# Designing a minibinder against a bacterial phosphomannomutase/phosphoglucomutase

The site on this bacterial phosphomannomutase/phosphoglucomutase poses a mixed chemical problem. A helix rich in alanine and branched hydrocarbon side chains lies between an exposed strand edge and a loop of mostly small, polar residues. A binder has to cover the nonpolar surface while satisfying the hydrogen-bonding groups on either side.

Target sequence, possibly a single domain of the enzyme: MIGLIGAELVRRNGGGSVVYDLRASRAVPEYISEAGGEAIRTGVGTNFMMNSIKDSGALFAGELSGHYYYGDMYASDNALRTALEAINVVANAGGTSLSKLIKPLCRYALSGEINLKVNEIQSTLQKLEEAVAGGTKEHIDGLSVSFNEWWFAARGSQTEPVLRLTVGAVSPSILEDRTRHLIEIIEK

Starting minibinder, 66 residues: HEPLKITIKPPKKVLDNEYQLILEIKFIFNTGYAYLIILTFDKDKDGKVISSSMQFREITEDEYNQ

Here is the predicted structure of the unmutated complex.
């Protein structure tokens, strides 16, 4: 829904920025750009979302968890407005179903969030960064690395000795292979 | 057929100082496409909303009629 609602708001405004979290599909920034907007990637949680809106002046921000935020509303997330925006997207689609509307956003295989127990979060993130060669790296909220055919984000839990891993790829076979390799590194 | 169904679940205690309110909204278009919206509001012991989330799914006609 981040991509569908974000693109609608961008079209309605004639441009603008949409914030999304590091767990979301690569299809989200691609879809927002195709609608004439700018996609801004941030960390997970309310603080990252609100700070990104304040810093960028974004129209809209969405988390994979179902929390959504608006540039003209600096309070906590707003589920009621988001429900109305979602209804309008479907109602204005000319008889097209949500399943068909979401297809352009289903470009990649996704692992979901994988929770792995670790002895020490920061040393594990460093080990993971050293073991993975190449790619475009970001350190917004843990470690994120992007390649042509796949990407991952690994972030530490604030409350538990747990590493939270999210992986995406162009195919299910690449996703499975890369995810297994990353888990082997983390658990080593 | 009934084009809209709204169910408000009773508030449920999640933790000693936290409550959860859930609204389920089902609607169906004359095209036969049906949808489910789940709104979740987390409240503290004083009734303040501390977070809210929205889930939106296409559902089958059988699910709509449940």
């Amino acid at each position: 829904m981040i991509g569908l609602i974000g693109a609608e708001l961008v079209r309605r405004n004639g441009g603008g920025s949409v914030v999304y979290d590091l767990r979301a599909s690569r299809a989200v920034p691609e879809y927002i750009s195709e609608a004439g907007g700018e996609a801004i990637r941030t960390g997970v949680g309310t603080n990252f979302m609100m700070n990104s809106i304040k810093d960028s002046g974004a129209l809209f921000a969405g988390e994979l968890s179902g929390h959504y935020y608006y540039g003209d509303m600096y309070a906590s997330d707003n589920a009621l407005r988001t429900a109305l925006e979602a209804i309008n997207v479907v109602a204005n689609a000319g008889g097209t179903s949500l399943s068909k509307l979401i297809k352009p956003l289903c470009r990649y295989a996704l692992s979901g969030e994988i929770n792995l127990k670790v002895n020490e979060i920061q040393s594990t993130l460093q080990k993971l960064e050293e073991a993975v060669a190449g790619g475009t790296k970001e350190h917004i909220d843990g470690l994120s690395v992007s390649f042509n055919e796949w990407w991952f984000a690994a972030r530490g839990s604030q409350t538990e000795p747990v590493l939270r891993l999210t992986v995406g790829a162009v195919s299910p076979s690449i996703l499975e292979d890369r995810t297994r390799h990353l888990i082997e590194i983390i658990e080593k | 057929h009934e084009p809209l169904k709204i169910t408000i679940k009773p508030p449920k205690k999640v933790l000693d100082n936290e409550y959860q309110l859930i609204l389920e909204i089902k609607f169906i278009f004359n095209t036969g496409y049906a949808y489910l919206i789940i709104l979740t509001f987390d409240k503290d012991k004083d009734g303040k909303v501390i977070s809210s989330s929205m889930q939106f799914r296409e559902i089958t006609e059988d699910e709509y009629n449940q």

All structures and outcomes here are computed predictions, and none has been tested experimentally. Each candidate is made from the running best and compared with it.

## The strand edge and the loop

The first candidate combines Tyr35→Leu and Ser52→Met. The binder's Tyr35 rests on the target's Val90 and Leu98 and hydrogen-bonds to the Leu98 backbone. Ser52 bonds through its backbone to the target's His67 and Asp77, and through its hydroxyl to the Ala79 backbone. In the predictions, the pair appears to compromise binding. No reliable bound structure emerges. Each mutation removes a bonding hydroxyl, so either could be responsible.

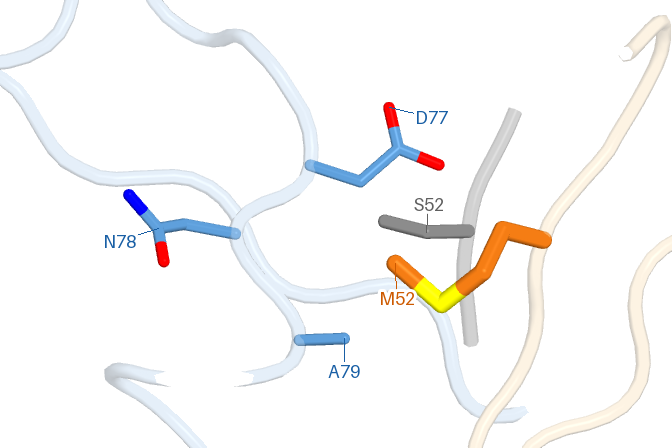
Ser52→Met near the target's Asp77, Asn78 and Ala79, with the old side chain gray, the new one orange and target residues blue. Dashes in these pictures mark polar contacts in a single prediction; the description keeps to bonds found in a majority of the models.

Tyr35→Met comes next, with Ser53→Gln. Tyr35 makes the contacts just described, and the binder's Ser53 lies against the target's Gly66 and His67. The predicted outcome for engagement of the target is a loss, and the binder's placement is uncertain. Both candidates lacking Tyr35 fare worse, which suggests that its ring and hydroxyl matter, although neither isolates it.

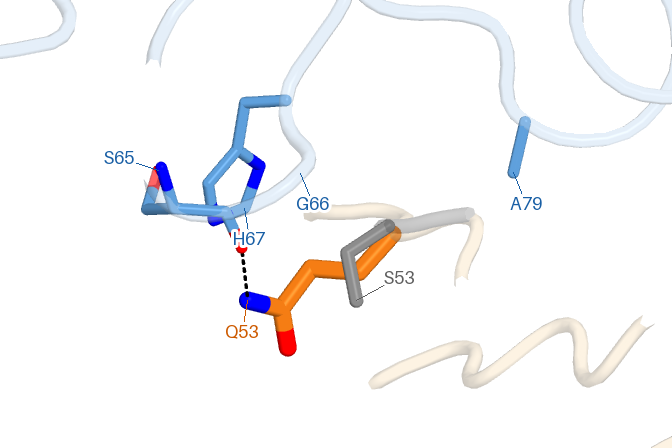
Ser53→Gln beside the target's Ser65, Gly66, His67 and Ala79.

Glu58→Ser shortens a binder side chain that hydrogen-bonds to the target's Ser99 and to the backbone of Leu98 and Ser99. Set against the running best, the variant is predicted to be an equivalent binder. Ser58 simply touches Leu98, while the binder's Phe29 and Thr31 reach the target's Gly95, Thr31 with a hydrogen bond to its backbone. These gains may offset the lost bonds. The starting design remains the running best.

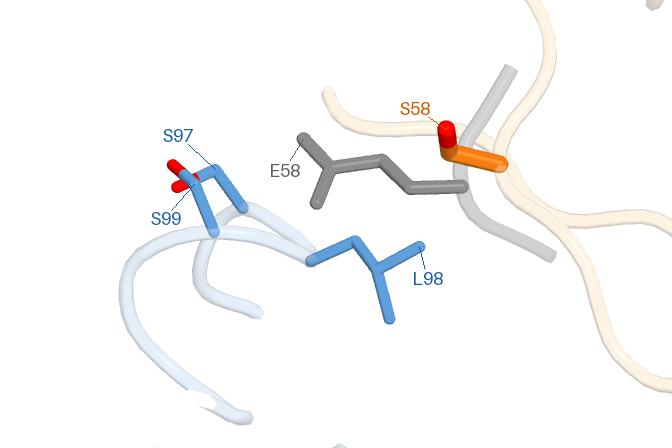
Glu58→Ser next to the target's Ser97, Leu98 and Ser99.

Arg57→Glu reverses the charge of a binder residue that only grazes the target's Leu98. The model suggests that this leaves the binder holding the target about as tightly. Glutamate makes the same marginal contact, so charge here probably matters little. The mutation is not kept.

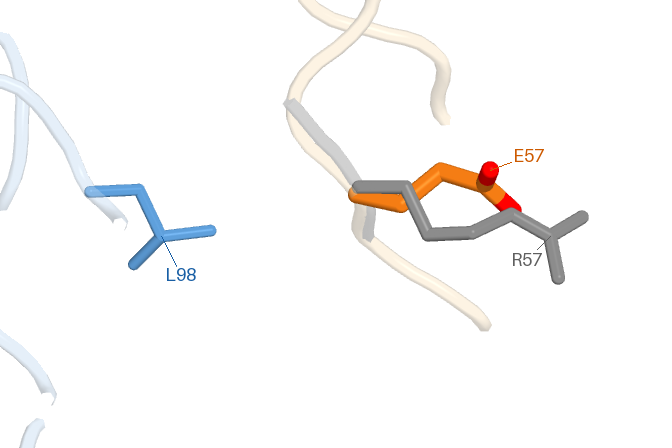
Arg57→Glu near the target's Leu98.

## The helix face and its borders

Ile37→Lys is paired with Phe41→Ile. The binder's Ile37 sits on Ala83 and Ile87 of the target helix, whereas Phe41 has no consistent contact. By the computation, the pair appears to compromise binding severely. The model cannot place the binder with confidence. Burying a lysine charge against hydrocarbon is the likelier cause, but a contribution from Phe41→Ile cannot be excluded.

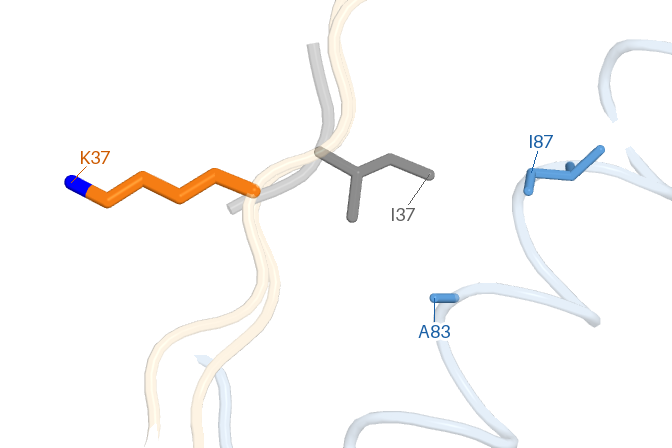
Ile37→Lys, with the variant laid onto the earlier design's pose, by the target's Ala83 and Ile87.

Ser52→His alone replaces the binder serine that bonds to the target's His67, Asp77 and Ala79. The computed result is a loss of engagement, with no dependable pose. Together with the earlier methionine candidate, this suggests that the position has little room and suits a small hydroxyl able to reach the target backbone.

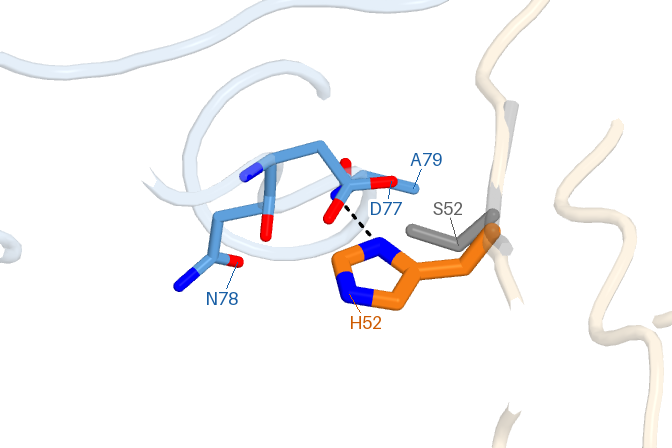
Ser52→His beside the target's Asp77, Asn78 and Ala79.

Phe29→Tyr adds a hydroxyl to a binder ring that covers the target's Val90 and Ala91. The variant is modelled as binding about as well as the running best. Tyrosine keeps both contacts, although the binder's Tyr35 loses its bond to the Leu98 backbone. The shared ring presumably does the work, and Phe29 stays.

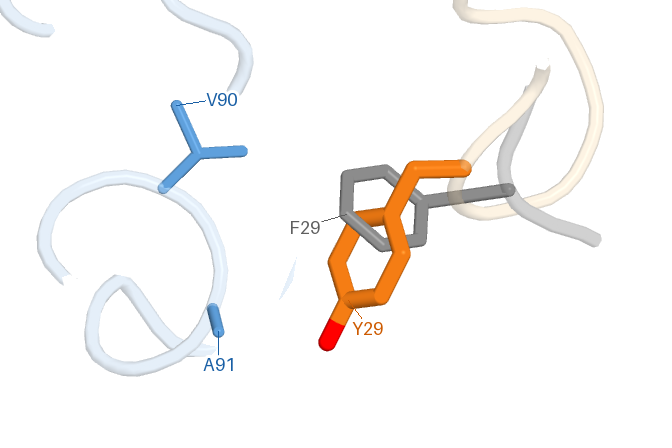
Phe29→Tyr over the target's Val90 and Ala91.

Met54→Ile arrives with Glu58→Trp. The binder's Met54 pairs backbone to backbone with the target's Gly66 and lays its side chain on Ala79, Thr82 and Ala83, while Glu58 bonds to Leu98 and Ser99. The pair is expected to leave the binder less tightly bound, and no convincing complex forms. Since serine is tolerated at 58, losing glutamate is an unlikely explanation by itself. Tryptophan's bulk, or a branched isoleucine fitting poorly where flexible methionine lay, is more plausible.

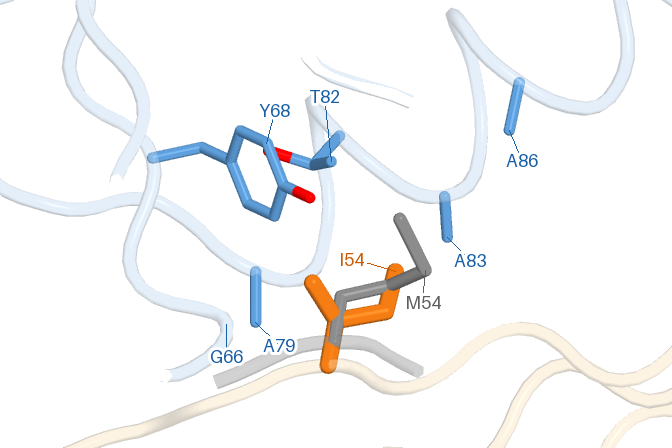
Met54→Ile among the target's Gly66, Tyr68, Ala79, Thr82, Ala83 and Ala86.

## Around the helix and its adjoining loop

Phe56→Leu trims a binder side chain that touches the target's Met1, Ala86, Val90 and Leu98. In the predictions, it appears to boost binding. Leucine retains only Met1, and the binder's Glu58 loses its bonds to Ser99. However, the binder's Phe29 now meets the target's Gly95, Thr31 bonds to the Gly95 backbone, and Tyr33 reaches Thr96. The smaller side chain may let the sheet settle closer to this loop, though similar Gly95 contacts brought no net gain with Glu58→Ser. This candidate becomes the running best.

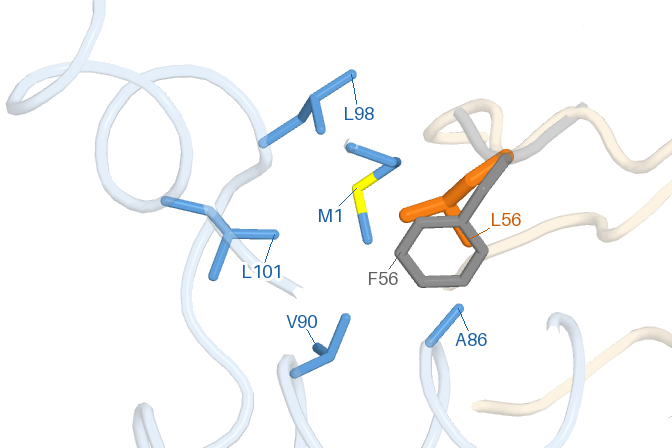
Phe56→Leu with the target's Met1, Ala86, Val90, Leu98 and Leu101.

Lys26→Leu changes a strand residue of the binder that has no steady contact with the target. The predicted outcome is an improvement in engagement. Leucine makes no steady contact either. Elsewhere, the binder's Leu4 gains the target's Ala91 and Gly94, Ser52 nestles against Ala79, and Leu39 loses touch with Leu80 and Ala83. The effect is presumably indirect, perhaps through a better-ordered sheet. Leu26 is carried forward.

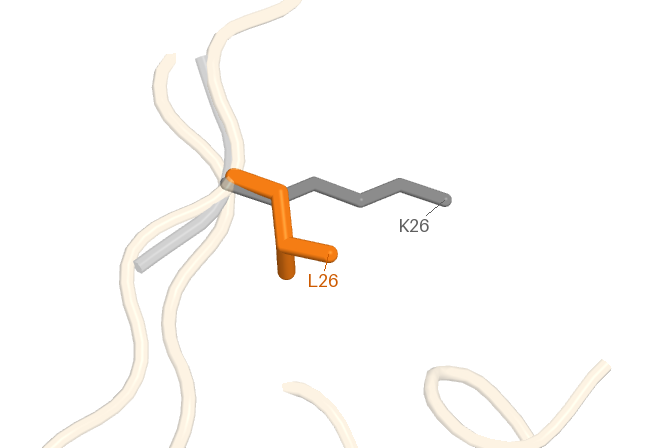
Lys26→Leu, with no target residue close enough to be drawn.

Phe27→Gln replaces a binder ring that lies on the target's Ile87 and Val90 in the running best. The variant is predicted to be a much weaker binder, and it has no trustworthy pose. A polar amide probably covers these hydrocarbon side chains poorly and finds no partner there to replace the water it sheds.

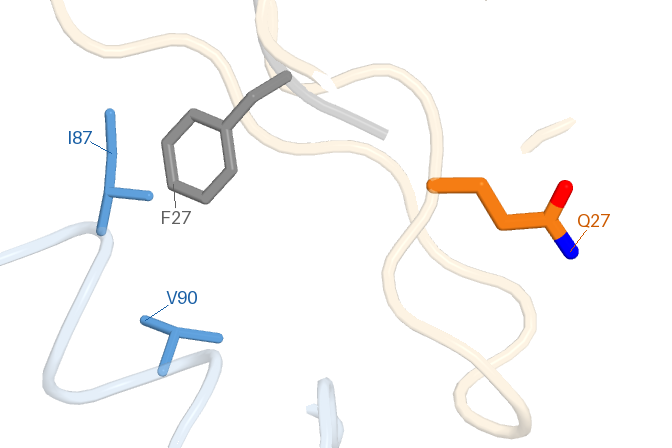
Phe27→Gln, with the variant laid onto the earlier design's pose, by the target's Ile87 and Val90.

Leu4→Trp and Leu39→Tyr enlarge binder residues at opposite ends of the target helix. Leu4 touches the target's Ala91 and Gly94, and Leu39 touches Ala79. According to the model, the pair leaves the binder holding the target far less tightly. Its position becomes unresolved. Alanine and glycine allow a close approach, so large rings may push the surfaces apart, but the two mutations cannot be judged separately.

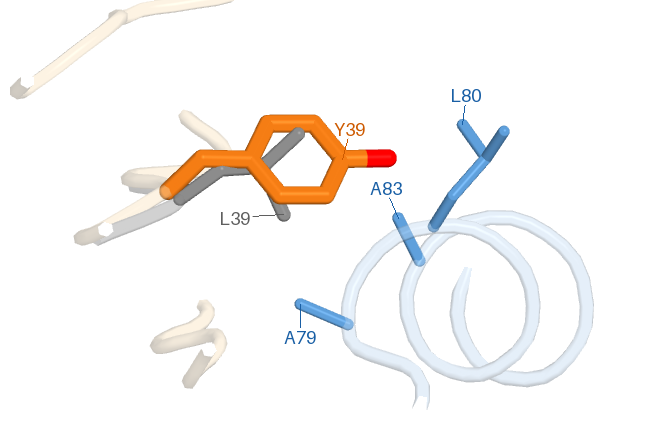
Leu39→Tyr near the target's Ala79, Leu80 and Ala83.

Phe29→Met swaps a flexible chain for the binder ring that now spans the target's Val90, Ala91 and Gly95. In the computation, it appears to weaken binding. Methionine keeps Val90 and Gly95 but misses Ala91. Given that tyrosine is tolerated, a broad, flat ring seems to matter here beyond simple hydrophobicity.

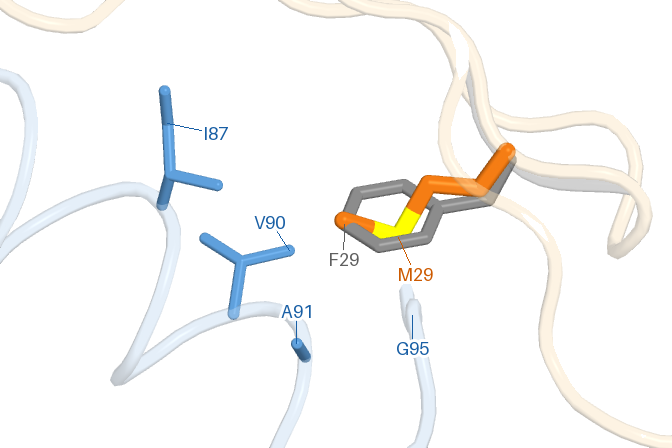
Phe29→Met against the target's Ile87, Val90, Ala91 and Gly95.

## The rim and the surrounding scaffold

Gln55→Met and Tyr64→Phe make the binder less polar in its fifth strand and its helix, at positions without lasting target contact. The predicted effect on engagement is an improvement. Neither new residue makes steady contact, so the interface offers no explanation, and neither mutation can be credited alone. Better packing within the binder is one possibility. Both join the running best.

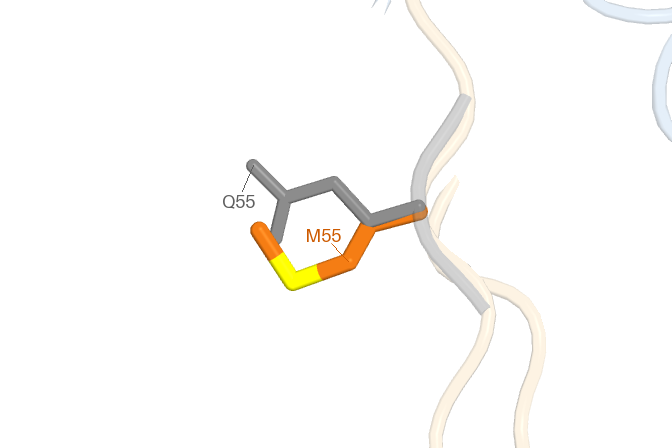
Gln55→Met, with no target residue near enough to be drawn.

Tyr33→Trp is combined with Leu56→Tyr. The binder's Tyr33 lies along the target's Thr96 and Ser97, and Leu56 touches Met1. Set against the running best, the variant is computed to be a far weaker binder, with no credible bound arrangement. Restoring a ring at 56 may undo the benefit of leucine and add a poorly placed hydroxyl, though tryptophan could also crowd the target loop.

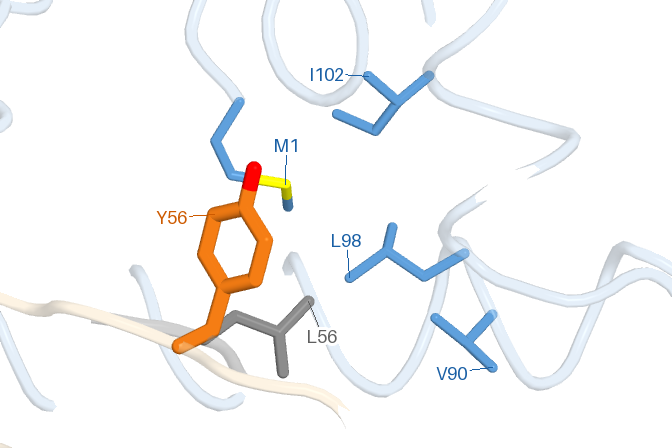
Leu56→Tyr with the target's Met1, Val90, Leu98 and Ile102.

Leu21→Gln puts a polar side chain at a binder strand position that does not consistently touch the target. It is expected to leave binding about as tight as before. Glutamine also stays clear, and the binder's Leu39 regains the target's Leu80 without evident benefit. The position seems to tolerate either chemistry, and Leu21 stays.

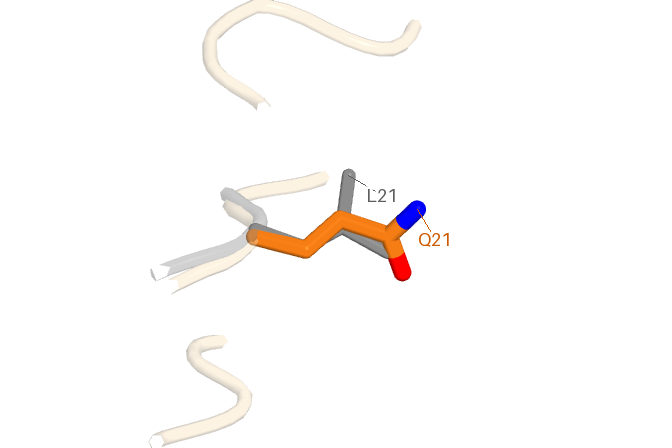
Leu21→Gln, with no target residue close enough to appear.

## The complex as a whole

The best design overall carries Lys26→Leu, Gln55→Met, Phe56→Leu and Tyr64→Phe. It is predicted to bind far better than the starting design, with a confidently modelled interface.

Final sequence: HEPLKITIKPPKKVLDNEYQLILEILFIFNTGYAYLIILTFDKDKDGKVISSSMMLREITEDEFNQ

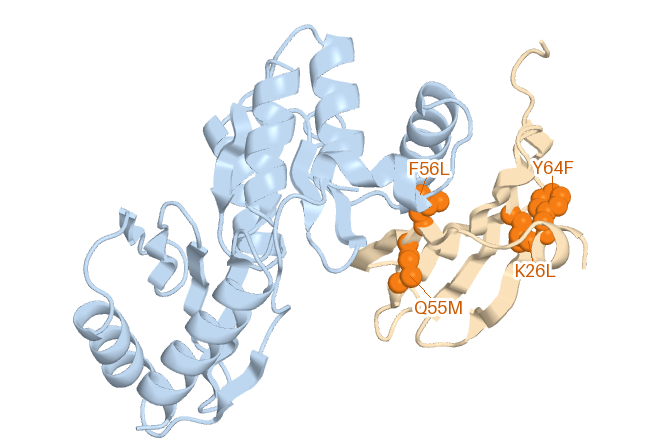
The whole final complex, with the target pale blue, the binder pale orange and side chains that differ from the start as orange spheres.

## What the target wants

The predictions favor a binder sheet that covers the target helix with nonpolar side chains. Binder positions 27 and 29 suit aromatic rings over the target's Ile87, Val90 and Ala91. Tyr35, Ile37 and Met54 continue this cover, with Leu4 and Leu39 at its ends. These five are sensible to retain, although each is tested only alongside another mutation.

At the target's strand edge, the predictions favor a small serine at binder position 52 and preserve the backbone pairing of Met54 with the target's Gly66. On the opposite side, the binder's Thr31 and Tyr35 bond to the backbone of the loop from Gly95 to Leu98, with Tyr33 resting alongside. Leucine is preferred to phenylalanine at 56, while 57 accepts either charge and 58 accepts serine.

Outside the contact surface, the predictions favor Leu26 and the combination of Met55 and Phe64. They argue against polar or charged side chains over the target helix, losing the ring at 29, and added bulk at 52 or, less certainly, wherever the binder already approaches the target closely.